A proline in a loop near the start of the target's chain is the landmark of this site: rigid, nonpolar, flanked by a glycine and open to solvent, it offers a binder something flat to lie on. It belongs to YedF, a bacterial sulfurtransferase-like protein of selenium metabolism, and the binder here is a single small domain of 89 residues. No measured affinity supports any verdict below; structures and outcomes alike are computed.

Target sequence: MADTIKSGPFVIVVNEDKMGRGNAELGAVLIKAFMHTLAGQTQKPDVMIFYNTGVKLTVQGSEVLEDLKQLEGEGVQLLVCGTCLNYFEVKDKLAAGVVSNMYDIVETMSSAGRLLVP
Starting binder sequence: SPNRVVINLFLRKRDGDRRVRFVFERVDDHWARMVMTVTDDKGRTRTQERWVLIKGGLAPYALVKDYRLEYTVRRAPDGSLVVTLTVRQ

The predicted pose of the binder on its target:
């Protein structure tokens, strides 16, 4: 197939350690289901961005760490907000992805062909 | 092409050698298009394409841990940079 029909970069932004508003306990279940489902999909994003409480998903002890490591091992680049890791005092516990900054995060988000926020 | 980098990996594995070829084409200062072709020891190939961040480097897979690396670098006549790596598991 010609590349002219493909969309640009697919980026997923994970801005919280839960999916959806309202019920936090349900949201925590949903974000885990989202990550596990995503790791099993044929089509994956090119980049995933984590900031705010979303960075907690990328550190030691996270229930989604194996799914994130699978995604990273398959070539998905994971960008994790360094300021957020420092705020939560977990930068030394980063277990998936690479530390990034808001300048690179904004450039990545603004140049995406598709942007999904769960 | 000055916007193209080719990386050839020869993976010497106990259960069979593999060849991995990456072709990176710069699209702009932030993104490149990557085509990866994996060839097994029977000549069967699989290909995938992906957008990659240039600032994220050219380490798309953690397949080459605990290694001895031998490499060459050359400039192809069309200006492409060609890197060849041999990795032993």
């Amino acid at each position: 197939m010609a590349d002219t029909i493909k969309s640009g970069p697919f980026v997923i932004v994970v801005n919280e350690d839960k999916m959806g508003r309202g019920n936090a306990e349900l949201g925590a279940v949903l974000i885990k289901a989202f990550m596990h489902t995503l790791a099993g999909q044929t089509q994956k994003p090119d980049v995933m961005i984590f900031y705010n409480t979303g960075v907690k998903l990328t550190v030691q002890g996270s229930e989604v760490l194996e799914d994130l490591k699978q995604l990273e091992g398959e070539g998905v680049q994971l960008l994790v907000c360094g300021t957020c890791l420092n705020y939560f005092e977990v930068k030394d516990k980063l277990a998936a992805g690479v530390v990034s900054n808001m300048y690179d995060i904004v450039e990545t988000m603004s140049s995406a062909g598709r942007l999904l926020v769960p | 092409s000055p916007n193209r980098v080719v990386i050839n990996l020869f993976l010497r594995k106990r259960d069979g050698d593999r060849r991995v070829r990456f072709v990176f084409e710069r699209v702009d200062d932030h993104w490149a298009r990557m085509v990866m072709t994996v060839t097994d020891d029977k000549g069967r190939t699989r290909t995938q394409e992906r957008w990659v961040l240039i600032k994220g480097g050219l380490a798309p897979y953690a397949l080459v841990k605990d290694y001895r690396l031998e490499y060459t670098v050359r400039r192809a006549p069309d200006g492409s940079l060609v890197v060849t790596l041999t990795v032993r598991q």

That proline is the target's Pro9. Around it lie Gly8, Lys6 and Asp46, then a nonpolar strip including Val11, Val47 and Leu79, and beyond these an acidic side with Glu72, Glu74, Asp104 and Glu107. In the starting model, two binder tryptophans, Trp31 and Trp51, both rest on Pro9. Binder Leu53 covers Val47, Gln77 and Leu79, while His30, Arg50 and Lys55 handle more polar neighbors. Each step below changes the best design so far, called the parent, and each can be guessed before reading on.

What should H30L do? His30 sits in a binder loop, resting against target Glu107 and hydrogen bonding to Thr108. In silico the edit neither outperforms nor underperforms the parent, which stays as it was. Leu30 still lies against Glu107 but loses the bond to Thr108, as expected of a nonpolar side chain. Elsewhere, binder Lys55 adds a salt bridge with Glu107, which may offset that loss.

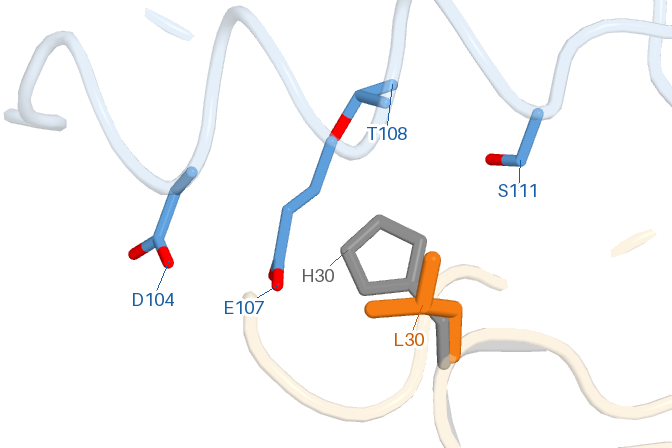
Close-up of H30L, with the old side chain in gray, the new one in orange and target residues Asp104, Glu107, Thr108 and Ser111 in blue. Throughout, dashed lines are the polar contacts of just the one model drawn; the text counts only contacts that most of the models share.

How does R50F/K55R/G56V compare? Arg50, on a strand, lies on target Gly75 and its side chain hydrogen bonds to the backbone of Pro45 and Glu74. Lys55 forms a salt bridge with Asp104, and Gly56 only grazes Gln77. The triple edit is less likely to bind, by the model, so the parent is kept. No reliable placement emerges for the new side chains. Phenylalanine cannot replace arginine's polar bonds, which may contribute, but the three edits cannot be separated.

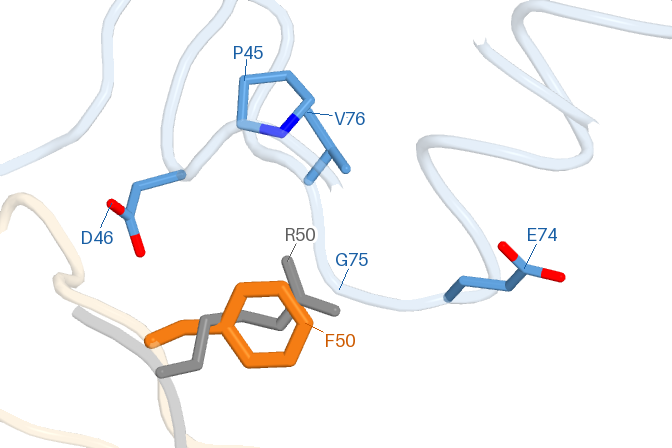
Close-up of R50F beside target residues Pro45, Asp46, Glu74, Gly75 and Val76.

Next comes Q48R/E49D/L53M, all on the same binder strand. Does it help? Gln48 has no lasting target contact and Glu49 just reaches Lys6, but Leu53 covers Val47, Gln77 and Leu79, and its backbone hydrogen bonds to Gln77. The edit is computed to be unfavorable, and the parent remains. The model gives no dependable pose, so the contacts cannot say which of the three changes matters.

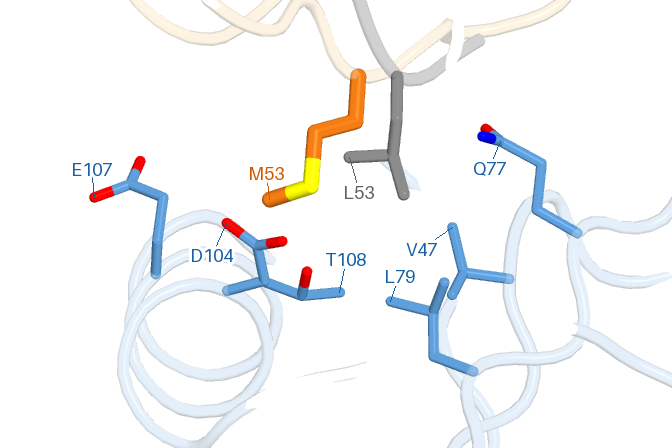
Close-up of L53M beside target residues Val47, Gln77, Leu79, Asp104, Glu107 and Thr108.

What about R33E/W51R? Arg33 lightly touches target Lys6. Trp51 lies over Gly8, Pro9 and Asp46, and its backbone hydrogen bonds to Asp46. The modelled interaction gets much weaker, and neither edit is carried forward. With no trustworthy pose to inspect, the likeliest reason is that a charged, non-aromatic arginine poorly replaces tryptophan's broad ring on Pro9. The part played by R33E stays open.

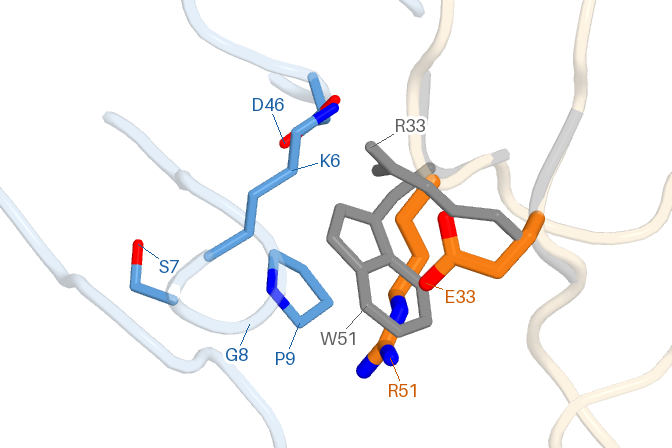
Close-up of W51R and R33E, laid onto the earlier design's pose, beside target residues Lys6, Ser7, Gly8, Pro9 and Asp46.

Now a single change, R50L. Can leucine do the work of Arg50, which lies on Gly75 and bonds to the backbone of Pro45 and Glu74? It is predicted to diminish binding severely, and the parent keeps its arginine. The model finds no convincing pose. Leucine has neither charge nor hydrogen-bonding ability in its side chain, so losing those polar contacts is a reasonable explanation, and here no companion edit confuses the picture.

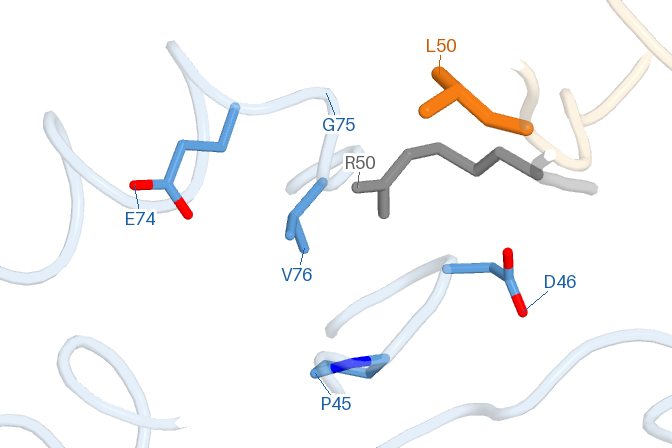
Close-up of R50L beside target residues Pro45, Asp46, Glu74, Gly75 and Val76.

Is G57L worth making? Gly57 is in a loop and has no lasting contact with the target. The edit outperforms the parent in silico, by a plain margin, and Leu57 is carried forward. Yet the new side chain merely skims Gln77. The contacts do not explain the gain.

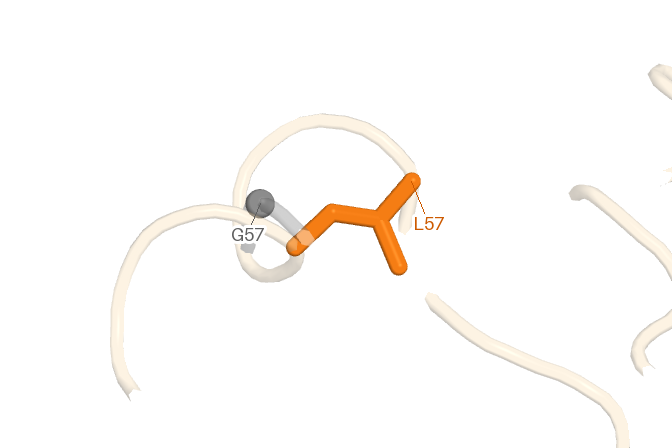
Close-up of G57L, with no target residue close enough to be drawn.

With Leu57 in the parent, what does R50K/V52N do? Arg50 now lies on Gly75 and bonds to the backbone of Glu74, while Val52 slightly touches Gln77. By the model, the pair is about as likely to bind as the parent, which is retained. Lys50 stays on Gly75 and bonds to that residue's backbone instead; Asn52 still only grazes Gln77. Lysine keeps arginine's positive charge and a polar tip, which probably accounts for its being tolerated.

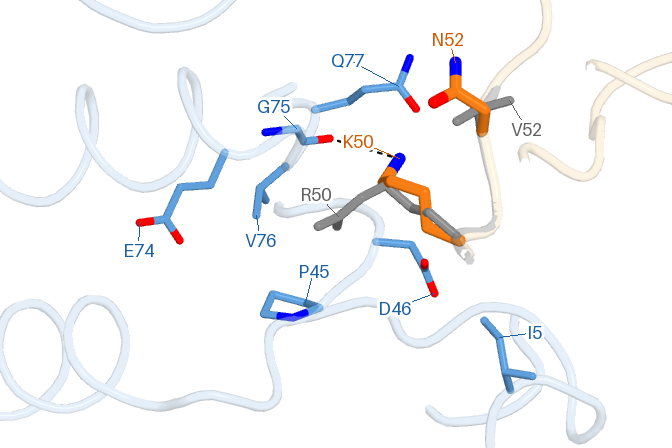
Close-up of R50K and V52N beside target residues Ile5, Pro45, Asp46, Glu74, Gly75, Val76 and Gln77.

Would R50I/K55R fare similarly? Arg50 has the contacts just described, and Lys55 both lies against Asp104 and pairs with its charge. The verdict is a large drop: the edit is computed to be very unfavorable, and the parent stands. No firm pose is available. Isoleucine, like leucine, lacks a polar group to replace arginine's, the likelier culprit, since K55R at least preserves the positive charge. Still, the two were changed together.

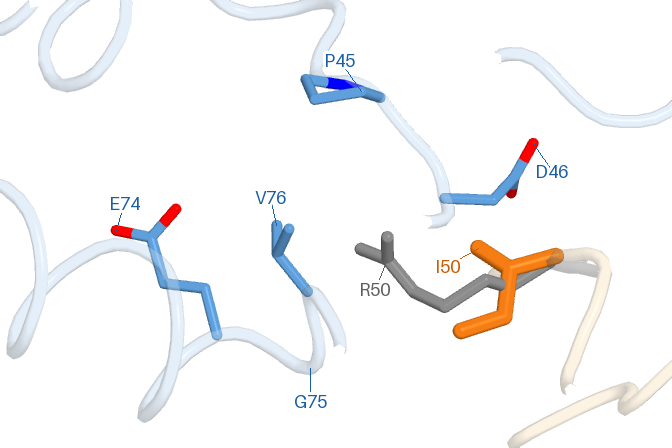
Close-up of R50I, laid onto the earlier design's pose, beside target residues Pro45, Asp46, Glu74, Gly75 and Val76.

Consider H30N/K55Y, two loop positions facing the target's acidic helix. His30 touches Glu107 and bonds to Thr108; Lys55 pairs with Asp104. What follows? The modelled interaction gets much weaker, and the parent is unchanged. The predicted pose is too uncertain to read. Tyrosine brings no positive charge to Asp104, which may be part of the trouble, though the share due to H30N is unknown.

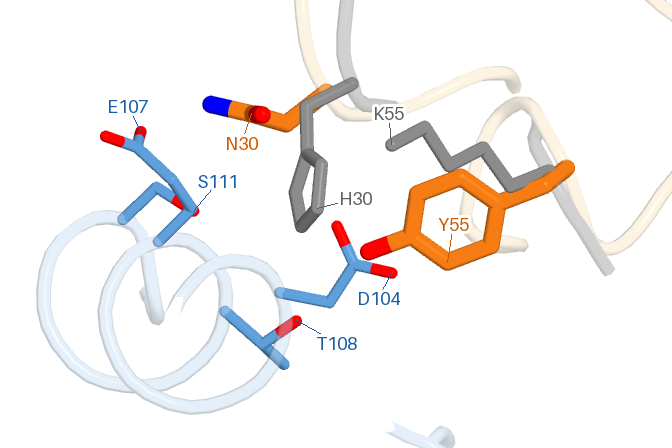
Close-up of H30N and K55Y beside target residues Asp104, Glu107, Thr108 and Ser111.

What does W51R do by itself? In this parent Trp51 covers Gly8, Pro9 and Asp46, its side chain bonds to the backbone of Gly8, and its own backbone bonds to Asp46. Alone, the edit is predicted to diminish binding by a large amount, so tryptophan stays. Again no pose can be trusted. But this step shows that W51R is damaging without R33E beside it, in keeping with a need for an aromatic ring over Gly8 and Pro9.

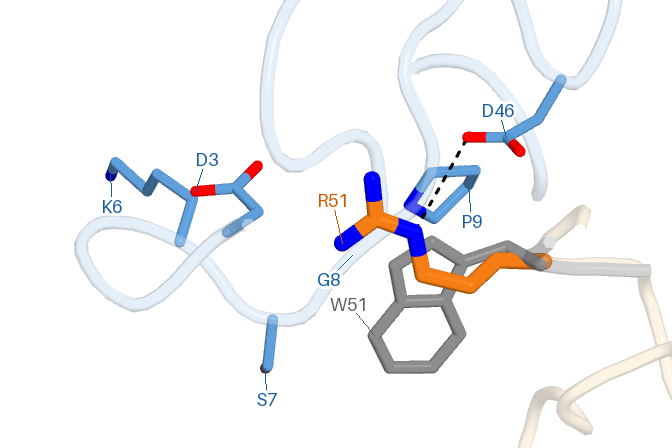
Close-up of W51R beside target residues Asp3, Lys6, Ser7, Gly8, Pro9 and Asp46.

Does a larger ring help at position 30? The edit is H30W, where His30 touches Glu107 and bonds to Thr108. It underperforms the parent in silico, and histidine is kept. Trp30 actually reaches more of the target, lying against Tyr103, Asp104 and Glu107, but the bond to Thr108 is gone. Leucine lost that bond too without a clear penalty, so the contacts leave this result unexplained.

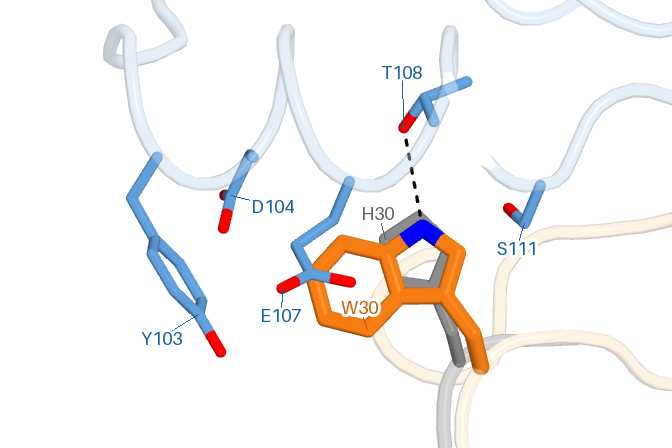
Close-up of H30W beside target residues Tyr103, Asp104, Glu107, Thr108 and Ser111.

How does L53I/K55F rate? Leu53 covers Val47, Gln77 and Leu79 with a backbone bond to Gln77, and Lys55 pairs with Asp104. The model makes the pair less likely to bind, and the parent holds. Ile53 retains Val47, Leu79 and the backbone bond, trading its packing on Gln77 for Thr108. Phe55 only brushes Asp104. An uncharged ring cannot form the lost salt bridge, a plausible cause, though L53I is not cleared of blame.

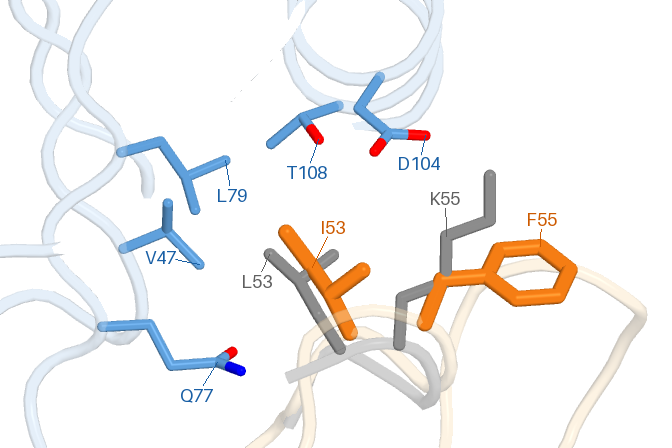
Close-up of L53I and K55F beside target residues Val47, Gln77, Leu79, Asp104 and Thr108.

What should be expected of A59N/P60K? Both old residues lie on a binder strand, and neither has a lasting contact with the target. The edit is predicted to boost binding, plainly rather than dramatically, and both changes enter the parent. Asn59 and Lys60 make no steady contacts either. The interface therefore offers no reason for the gain, and nothing here divides the credit between them.

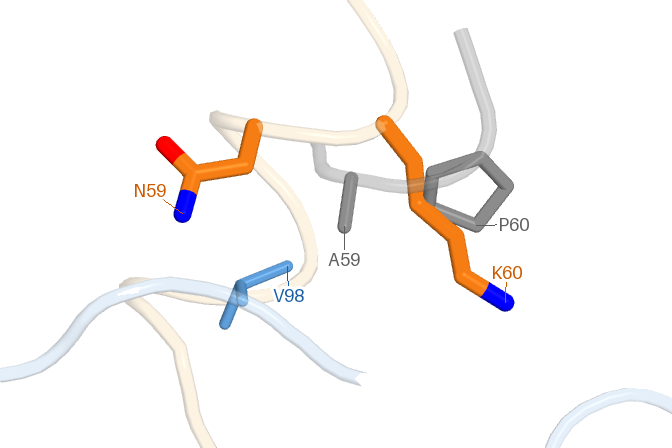
Close-up of A59N and P60K beside target residue Val98.

Can asparagine replace the lysine that pairs with Asp104? That is K55N, tried alone. It is computed to be unfavorable, and Lys55 remains in the parent. Asn55 barely meets Asp104. Asparagine is polar but uncharged and shorter, so the missing salt bridge is the likely reason in this setting.

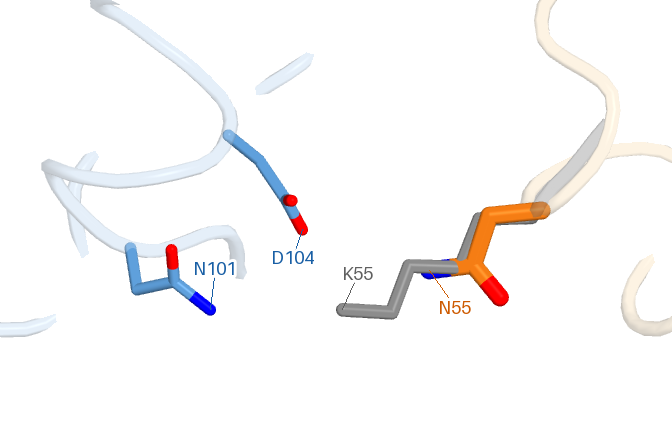
Close-up of K55N beside target residues Asn101 and Asp104.

And if the same change comes with a smaller ring, as W51Y/K55N? Trp51 covers Gly8, Pro9 and Asp46 with a backbone bond to Asp46; Lys55 pairs with Asp104. Compared with the parent, the modelled interaction gets weaker, so neither edit is adopted. Tyr51 reproduces every listed contact of Trp51, whereas Asn55 again hardly reaches Asp104. Since K55N is unfavorable alone, it is the more likely source of the loss.

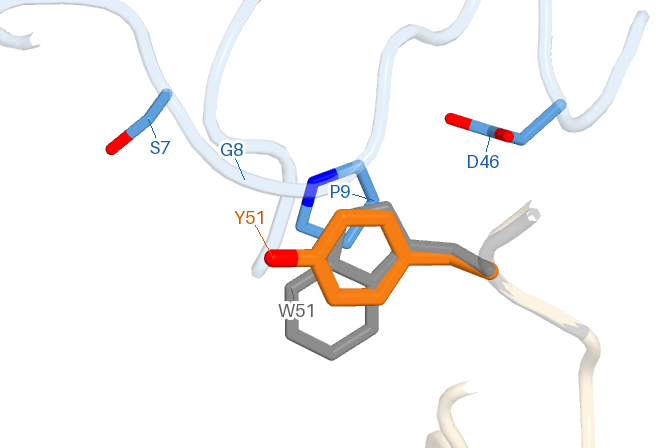
Close-up of W51Y beside target residues Ser7, Gly8, Pro9 and Asp46.

Now add one more edit to that pair: W51Y/K55N/L58R. Leu58, in a loop, has no steady target contact, and the other two old residues touch what they did before. Where does the triple land? It is far more likely to bind, by the model, and all three edits join the parent.

The binder shifts on the target. Arg58 lies on Val98, its side chain bonds to the backbone of Gly97 and its own backbone bonds to Gln77. Asn55 now bonds to Gln77, Tyr51 adds Lys6 to its contacts, and Arg50 gains a salt bridge with Asp46. There are costs: His30 loses its bond to Thr108, and Leu53 loses its contacts with Gln77. Only L58R separates this step from the previous one, so it makes the difference in this setting, perhaps because arginine is long and polar enough to reach new partners. L58R alone is untested.

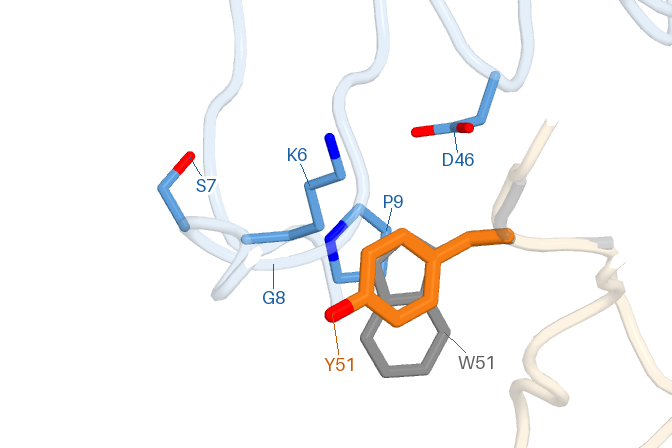
Close-up of W51Y beside target residues Lys6, Ser7, Gly8, Pro9 and Asp46.

In this new pose, what does R50K/Y51H/A62K change? Arg50 pairs with Asp46, lies on Gly75 and bonds to its backbone. Tyr51 covers Lys6, Gly8, Pro9 and Asp46, and Ala62 touches Gly73 and bonds to it backbone to backbone. The predicted binding is essentially level, and the parent is not replaced. Lys50 keeps Gly75 but not the salt bridge; His51 keeps all but Lys6; Lys62 repeats Ala62's contacts. Conserved charge at 50 and an aromatic ring at 51 may explain the tolerance.

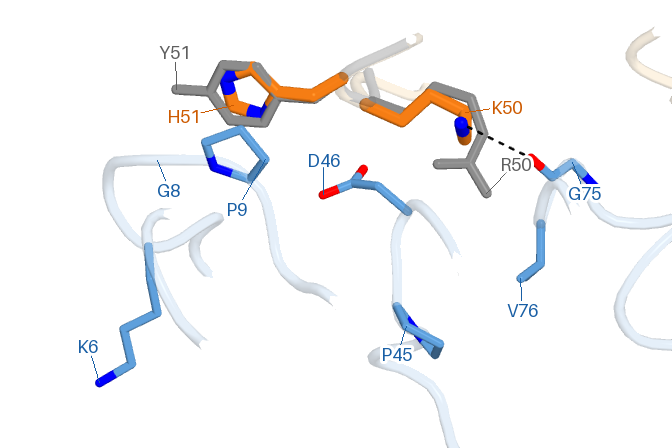
Close-up of Y51H and R50K beside target residues Lys6, Gly8, Pro9, Pro45, Asp46, Gly75 and Val76.

Does L57K improve on a leucine that now lies on Val98, with its backbone bonded to Gln77? In silico, it draws level with the parent, and leucine stays. Lys57 keeps both contacts and adds Ser100, a bond to the backbone of Val99 and a salt bridge with Asp104, as its positive charge allows. Meanwhile, Asn59 lets go of Gln77 and Tyr61 of Gly75. Those losses may cancel the gains.

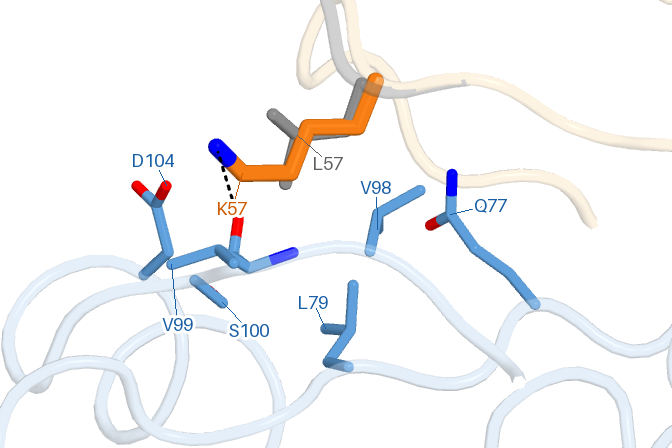
Close-up of L57K beside target residues Gln77, Leu79, Val98, Val99, Ser100 and Asp104.

The best design is therefore the parent carrying G57L, A59N, P60K, W51Y, K55N and L58R, computed to be far more favorable than the start.

Best binder sequence: SPNRVVINLFLRKRDGDRRVRFVFERVDDHWARMVMTVTDDKGRTRTQERYVLINGLRNKYALVKDYRLEYTVRRAPDGSLVVTLTVRQ

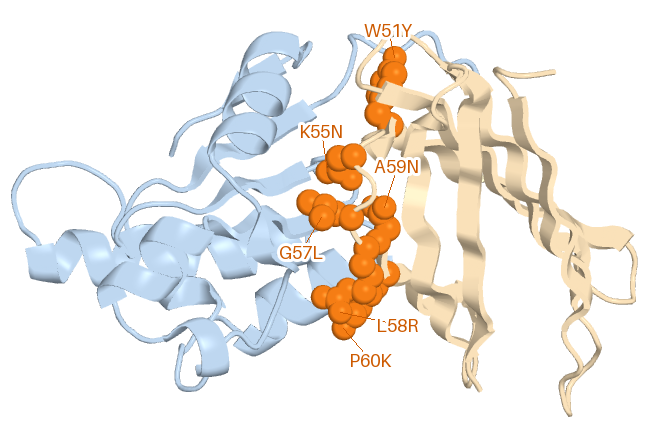
The whole final complex, with the target in pale blue, the binder in pale orange and the side chains that differ from the start as orange spheres.

So what does this target want from a binder? The predictions favor an aromatic residue at binder position 51, over Gly8, Pro9 and Asp46: tryptophan and tyrosine both fit, histidine holds level in company, and arginine is strongly disfavored. Trp31 supplies a second ring on Pro9, Val11, Val47 and Thr108, though it was never varied. At position 50 they favor a positive, hydrogen-bonding side chain near Asp46 and Gly75. Arginine serves, lysine seems tolerated, and leucine alone is enough to do great harm.

Position 53 calls for a nonpolar residue against Val47; leucine is the safe choice, as methionine and isoleucine were tried only in losing combinations. Position 55 depends on its surroundings: lysine suits Asp104 in the earlier pose, while asparagine works beside Arg58, where it meets Gln77. Arg58 itself, reaching Gly97 and Val98, is favored in that setting. Position 57 accepts leucine or lysine, and position 30 gains nothing from leucine and loses with tryptophan. The benefit of Asn59 and Lys60 is predicted only for the pair.

Above all, the predictions advise against stripping polar groups from position 50 or the ring from position 51, and against judging an edit by its contact list alone. An edit that fails in one setting can belong to a winning combination in another.